How can a small protein grip a surface where greasy side chains sit among charged and polar ones? It has to cover the nonpolar atoms while leaving the polar groups with either a partner or access to water. The target that poses this problem is a ribosomal protein L7Ae-like RNA K-turn-binding protein from Erysipelotrichaceae, and the binder is a 63-residue minibinder. Every structure and outcome here comes from computation, and none has been measured.

Target sequence: MNKKVVSLCQLAFRAGKVSYGSRLIPSIQTRQAKLVCLSPFCGKNRTKKLHDKCAFYHIPCLTLADWDAISKKSIQSFAILDEGFAQAILEEMKG

Starting binder: NFPSAADMSAEELRELAEEMLDLWESASPKLREAIKEVIIRLIKETPREKRAFLEELLRRVNQ

Structure prediction before any mutation:
């Protein structure tokens, strides 16, 4: 995975511009979430649920390799709440 | 998931500042605003004796 994507995610975490755990679904439902990121190891049911909600609310949803570099193993999904970080990550994943 | 700025070594803070500058150089205007907010927040969280690299970074991005 692109080193720049890892850095952008890490900075978003430091800035407090992410949601996870109990805050993730609400952030999708209020469209505060600008990009939803999933671990490759996220369970099938959880993955489907998040993809379905993202599709309903028109929020991009990506699976990111190198998850351990971005987040500790206890978190398997999160959302980027800042449009600048979200667009930069999406642009890097395209290339 | 990350140590607070107060708990980071001076070397770790320098590396973080260099990483943010690299992202800044190629960033869109929207991302640049977001990075600047992170720099300002990190300066507030960093003890004065360890802020030098972050303050230099803020000066560079404000040019």

At the start, the binder's opening loop lies against the target's Q10, F13 and R14. Its first helix runs along the target's K4, S7, L8, L11 and R14, and its second covers the target's L8, L11, A15 and the helical stretch from E83 to A88. All mutations are in the binder, and each variant is built on, and compared with, the best design so far.

What happens when K30L and A34S are made together in the second helix?

Result: The variant is a better predicted binder. K30 rests against the target's E83, and leucine keeps that contact while also reaching the target's G84. At position 34, serine touches the target's F85 as alanine does and adds a hydrogen bond to the target's D82. Extra nonpolar cover and a new polar link are both plausible gains, but neither mutation is tested alone. Both are carried forward.

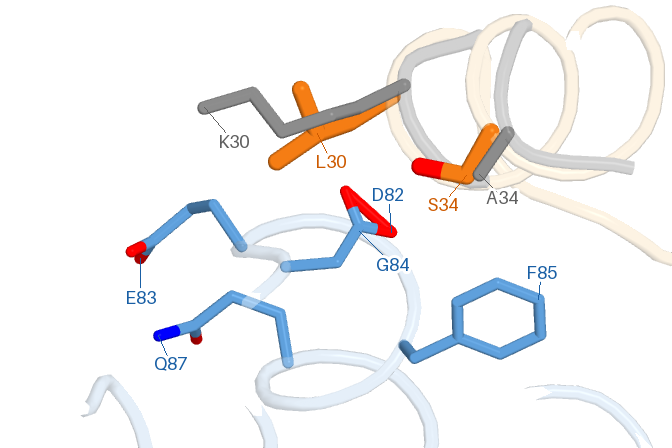
K30L and A34S near the target's D82, E83, G84, F85 and Q87, with old side chains gray, new ones orange and target residues blue. Each close-up shows one of several predicted models, with close polar atoms joined by dashes; the text counts only contacts that most of the models share.

How does S34Y, which puts an aromatic ring at the same spot, fare?

Result: It ranks far worse. Tyrosine gives up serine's contacts with the target's D82 and F85 and lies against the target's Q87 and A88. The binder shifts, forming some new contacts but losing the hydrogen bonds from its E19 and S26 to the target's S7 and K4. The ring is probably too large for the space, so serine stays.

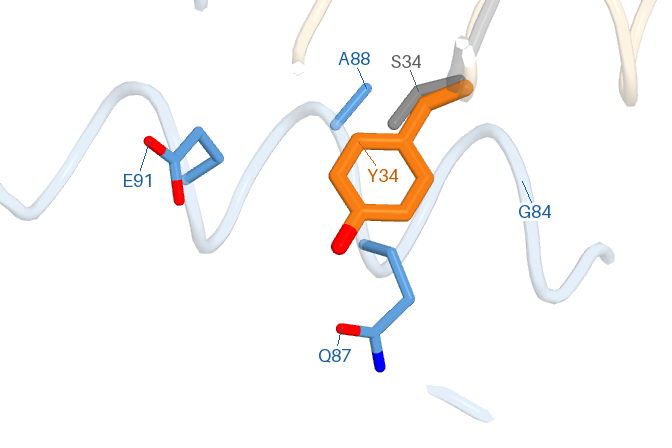
S34Y, with the old binder laid onto the new pose, beside the target's G84, Q87, A88 and E91.

What does reversing a charge in the first helix with E19R do?

Result: The ranking is about the same. Glutamate lies against the target's S7 and hydrogen-bonds to it, whereas arginine only grazes the target's S7 and Q10. That bond seems to be worth little, perhaps because water can serve equally well. The mutation is not kept.

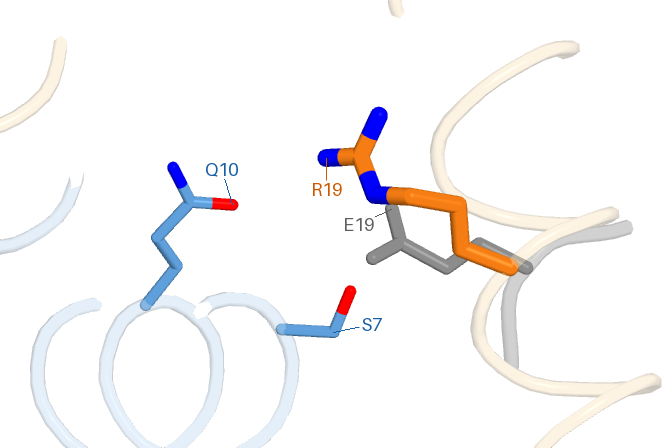
E19R beside the target's S7 and Q10.

How does F2V in the opening loop fare when paired with S34T?

Result: The pair is predicted to impair binding and is dropped. Valine trades phenylalanine's contacts with the target's Q10 and F13 for one with the target's R14. Threonine keeps the hydrogen bond to the target's D82 and the contact with its F85, and also presses against that aspartate. Either the missing ring or the added methyl group could be responsible.

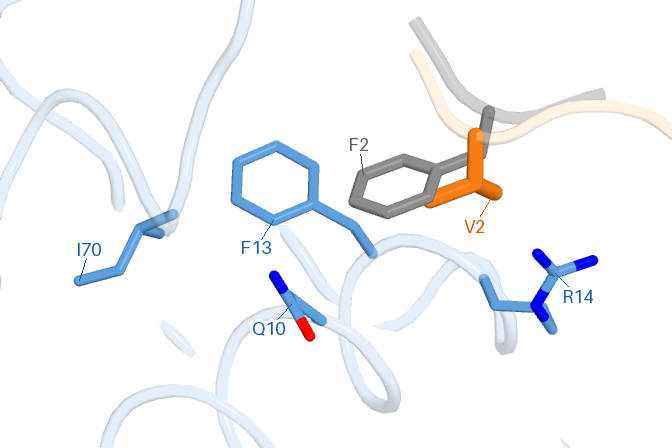
F2V with the target's Q10, F13, R14 and I70.

What follows from combining L31M and E37S in the second helix?

Result: This variant is inferior by the score. Methionine meets the target's L8, F85 and A88, as leucine does, and adds the target's G84. Serine at 37 loses the salt bridge to the target's K17, though it also removes a negative charge near the target's D82. Elsewhere, the binder's S34 gains a hydrogen bond to the target's G84 backbone, and the binder's V38 loses touch with the target's L11. The cost cannot be assigned to either mutation, and neither is kept.

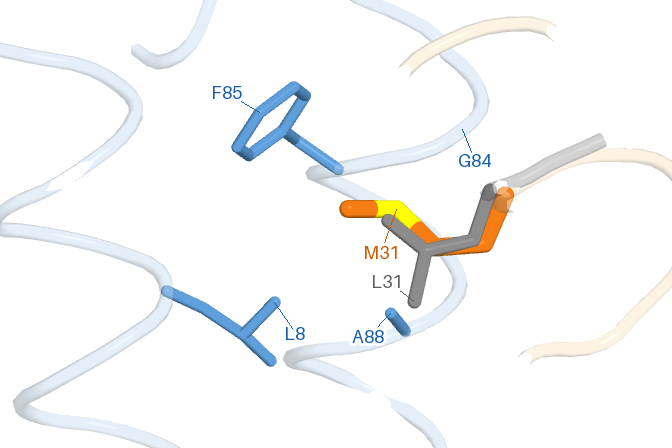
L31M among the target's L8, G84, F85 and A88.

What is the effect of E19T, a shorter, uncharged side chain in the first helix?

Result: Predicted binding is essentially unchanged. Threonine only brushes the target's S7 and lacks glutamate's hydrogen bond. With negative, positive and neutral residues all ranking alike, position 19 appears tolerant. Glutamate remains.

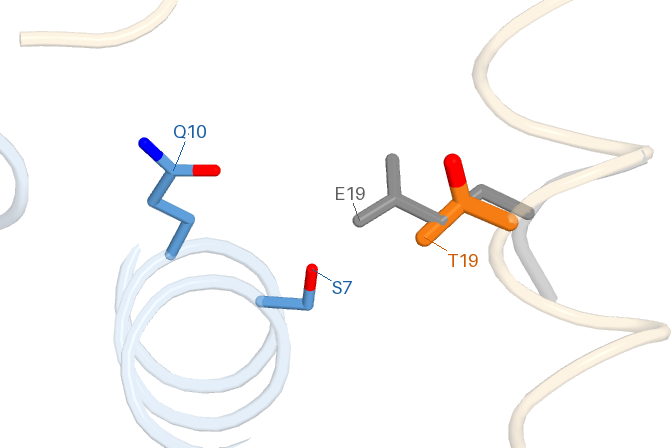
E19T next to the target's S7 and Q10.

How does the first helix respond to the aromatic pair M20F and L23W?

Result: The variant is expected to be a much weaker binder. In the best design so far, M20 covers the target's L11, and L23 fits against the target's K4, S7 and L8. With both rings present, the binder cannot be placed reliably, so there are no new contacts to read. Crowding is a reasonable guess, from either ring or both. The pair is discarded.

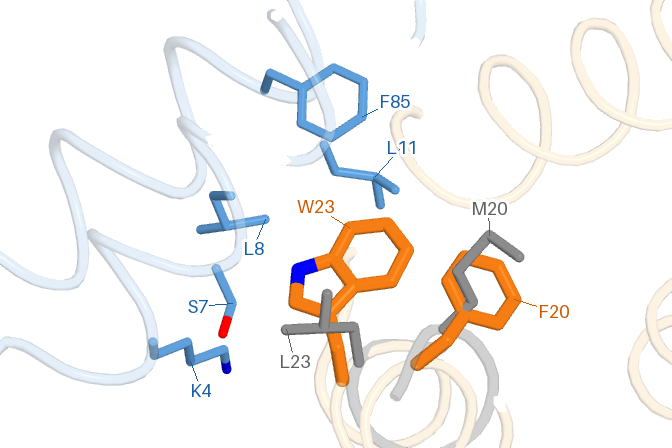
M20F and L23W, with the variant laid onto the earlier design's pose, near the target's K4, S7, L8, L11 and F85.

What does F2V do by itself?

Result: It ranks about level with the best design so far and is not adopted. Valine again leaves the target's Q10 and F13 and touches its R14, so the ring appears dispensable. This points to S34T, alone or in combination, as the trouble in the earlier pair. A branched side chain may fit poorly at 34 even when the hydrogen bond survives.

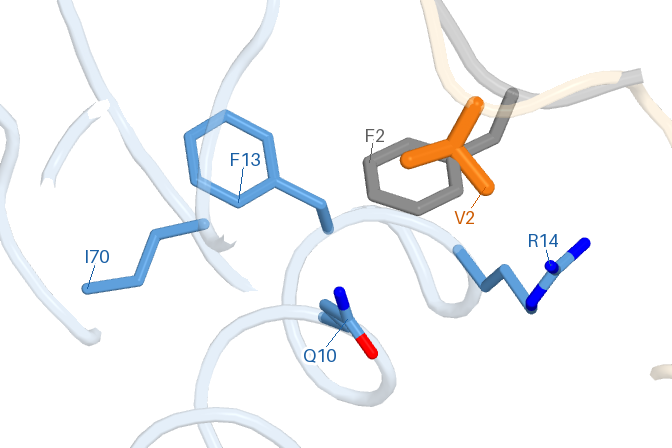
F2V on its own, with the target's Q10, F13, R14 and I70.

How does L16F, in the first helix, compare?

Result: It is a poorer predicted binder. Leucine lies against the target's R14, and phenylalanine reaches the target's L11 as well. The binder's L23 also gains contact with that leucine, but the binder's V38 loses it, and the binder's E19 no longer hydrogen-bonds to the target's S7. The ring may disturb its neighbors' packing more than it adds to it. L16 stays.

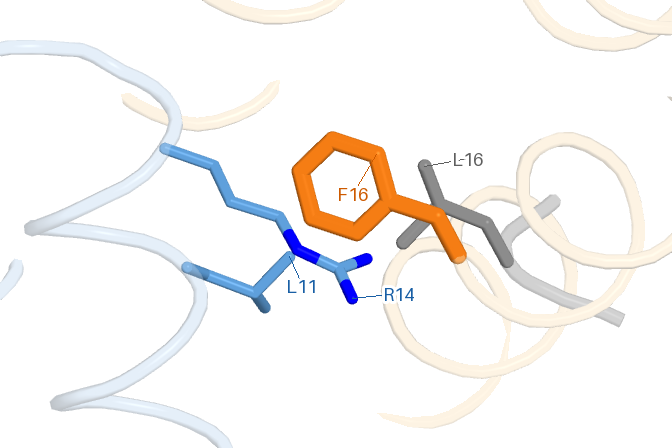
L16F against the target's L11 and R14.

What comes of shortening an acidic side chain in the second helix with E37D?

Result: The score hardly moves. Glutamate forms a salt bridge with the target's K17 but also sits near the like-charged D82 of the target, while aspartate makes no lasting contact. Attraction and repulsion may roughly cancel. This casts some suspicion on L31M in the earlier pair with E37S, without isolating it. E37 is retained.

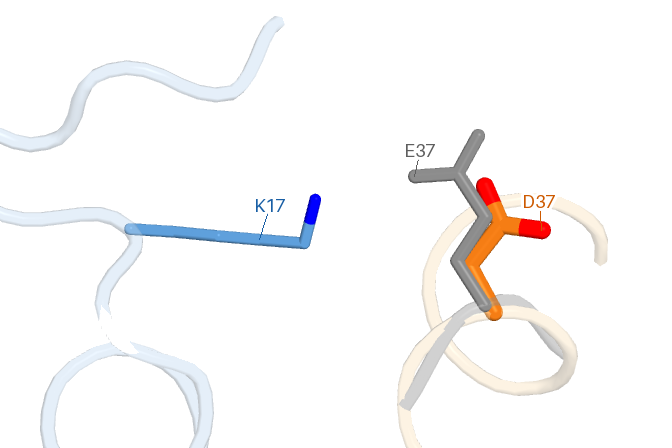
E37D and the target's K17.

What happens with V38L, one turn further along that helix?

Result: The mutation is predicted to improve binding and is carried forward. Valine touches the target's L11, A15 and F85. Leucine keeps L11 and A15 but loses F85, while the binder's N1 picks up the target's K73. The contacts alone do not explain the gain. Leucine's longer reach may fill this nonpolar spot better, and it generally suits a helix better than valine does.

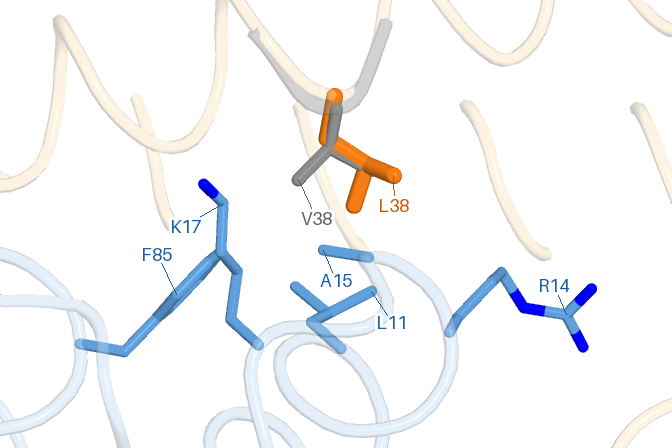
V38L among the target's L11, R14, A15, K17 and F85.

Does A52G, in the third helix, alter the ranking?

Result: The variant ranks much the same. Neither alanine nor glycine makes a stable contact with the target. Glycine tends to loosen helices, but no such cost shows here. Alanine stays.

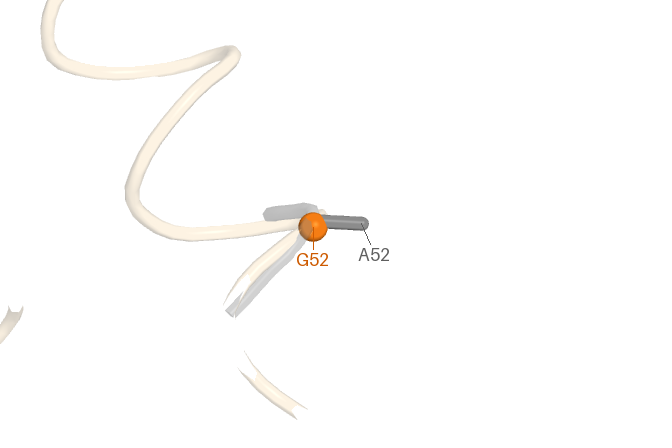
A52G, with no target residue close enough to be drawn.

And what about S9T, in the loop before the first helix?

Result: It is neither superior nor inferior by the score. Serine has no consistent partner on the target, and neither does threonine, so the added methyl group probably has nothing there to act on. It is not adopted.

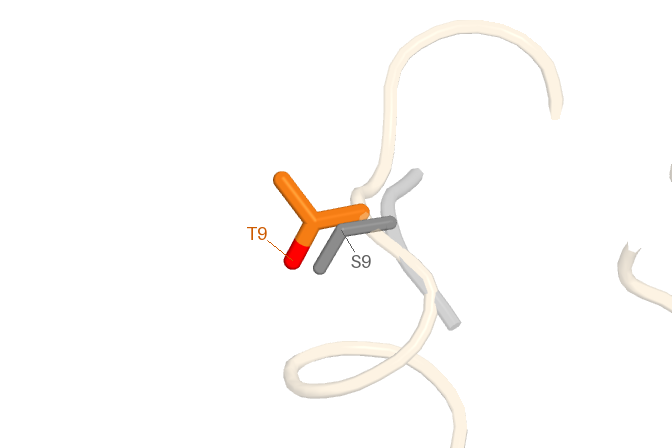
S9T, with no target residue near enough to show.

How does the opening loop take F2L?

Result: Predicted binding stays about level. In the best design so far, phenylalanine touches the target's Q10, F13 and R14. Leucine keeps Q10 and R14 but misses F13, and the binder's N1 parts from the target's K73. As with valine, a smaller nonpolar residue seems adequate. F2 remains.

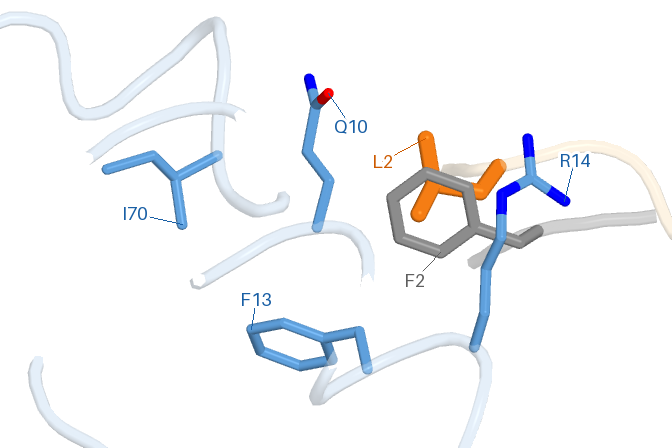
F2L beside the target's Q10, F13, R14 and I70.

What do the amide substitutions S34N and E37Q do together?

Result: The variant is expected to be a weaker binder and is set aside. Asparagine preserves the hydrogen bond to the target's D82 and the contact with its F85. Glutamine loses both the salt bridge to the target's K17 and the repulsion from its D82. The binder's L31 slips off the target's A88, while the binder's L23 gains the target's S7. Because E37D loses the same interactions at no clear cost, the larger residue at 34 is the likelier cause, though this is unproven.

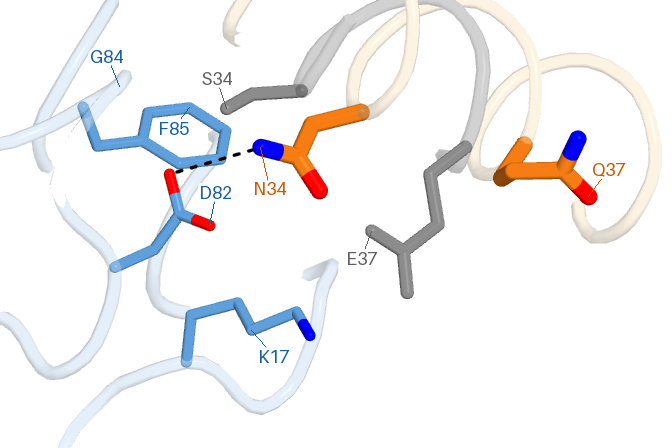
S34N and E37Q with the target's K17, D82, G84 and F85.

What is the outcome when F2I is paired with S34V?

Result: The pair ranks worse and is not kept. Isoleucine matches phenylalanine's contacts with the target's Q10, F13 and R14. Valine still touches the target's F85 but cannot hydrogen-bond to its D82. Among other shifts, the binder's E19 leaves the target's S7. Given the tolerance seen at position 2, suspicion falls on S34V, which is larger than serine and lacks its hydroxyl.

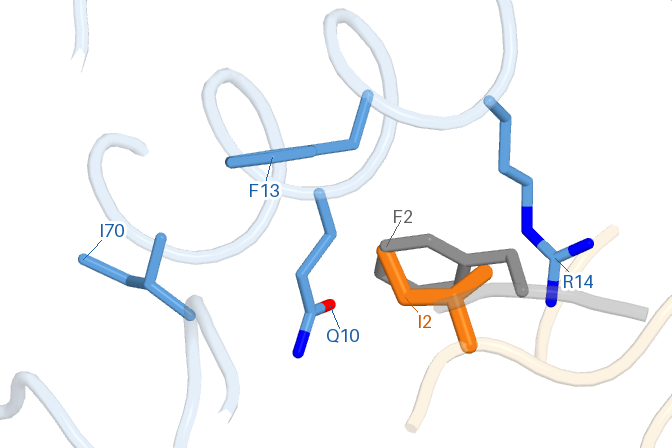
F2I near the target's Q10, F13, R14 and I70.

How does L31I, a swap between isomers in the second helix, turn out?

Result: It is predicted to impair binding severely. Leucine nestles among the target's L8, F85 and A88, whereas the isoleucine variant yields no trustworthy pose. Isoleucine is just as greasy but branches closer to the backbone, which suggests that this site depends on shape. L31 stays.

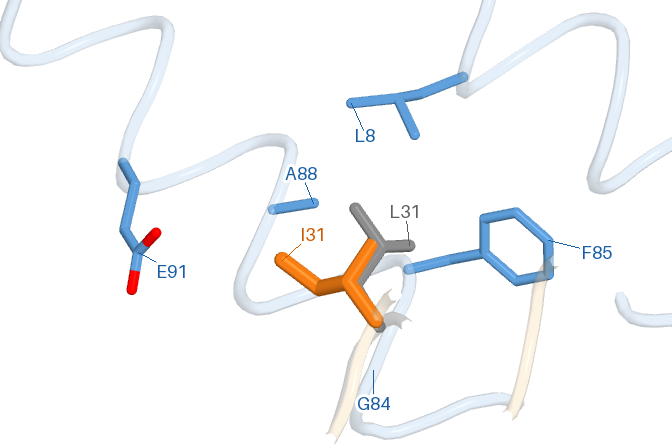
L31I with the target's L8, G84, F85, A88 and E91.

What does R41K, which keeps a positive charge in the second helix, do?

Result: The variant is superior by the score, and the mutation is kept. Arginine hydrogen-bonds to the backbone of the target's R14 and A15 and rests on A15. Lysine keeps the R14 bond and the packing but loses the A15 bond, so the contacts do not account for the improvement. Its smaller charged tip may simply be easier to accommodate.

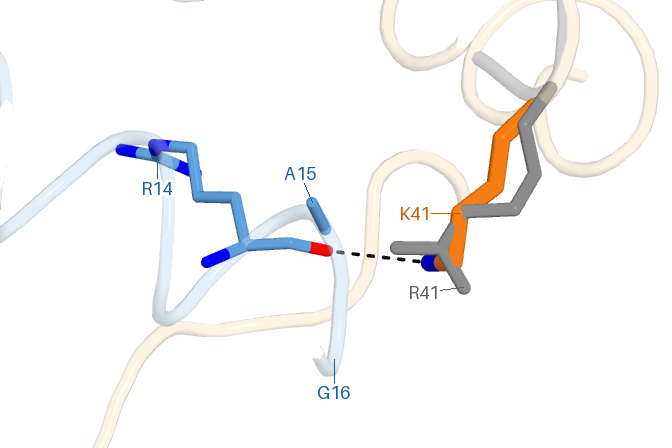
R41K beside the target's R14, A15 and G16.

The best design overall carries K30L, A34S, V38L and R41K, all in the second helix. It ranks far better than the starting design, and its interface is predicted with confidence.

Final binder: NFPSAADMSAEELRELAEEMLDLWESASPLLRESIKELIIKLIKETPREKRAFLEELLRRVNQ

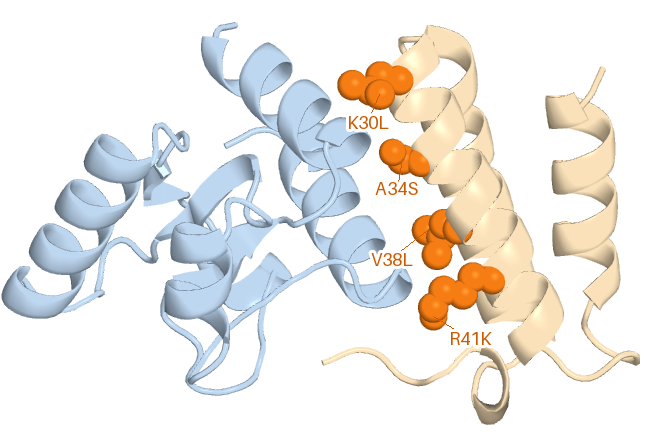
The whole final complex, with the target pale blue, the binder pale orange and the side chains that differ from the start as orange spheres.

What does this target want from a binder? The predictions favor closely fitting aliphatic side chains over the target's L8, L11, A15, F85 and A88. That means leucine at binder positions 31 and 38, supported by L16, M20 and L23 in the first helix. They also favor leucine at 30, over the target's E83, G84 and Q87, together with serine at 34, which is small and can hydrogen-bond to the target's D82. At 41, lysine is preferred to arginine against the backbone of the target's R14.

Binder positions 2, 19 and 37 accept the single substitutions tried, as do 9 and 52 away from the interface. The predictions argue against isoleucine at 31, phenylalanine at 16 and the aromatic pair at 20 and 23. They also disfavor anything larger than serine at 34, clearly for tyrosine and by inference for threonine, asparagine and valine. On this surface, the fit of a side chain appears to matter more than how many neighbors it touches.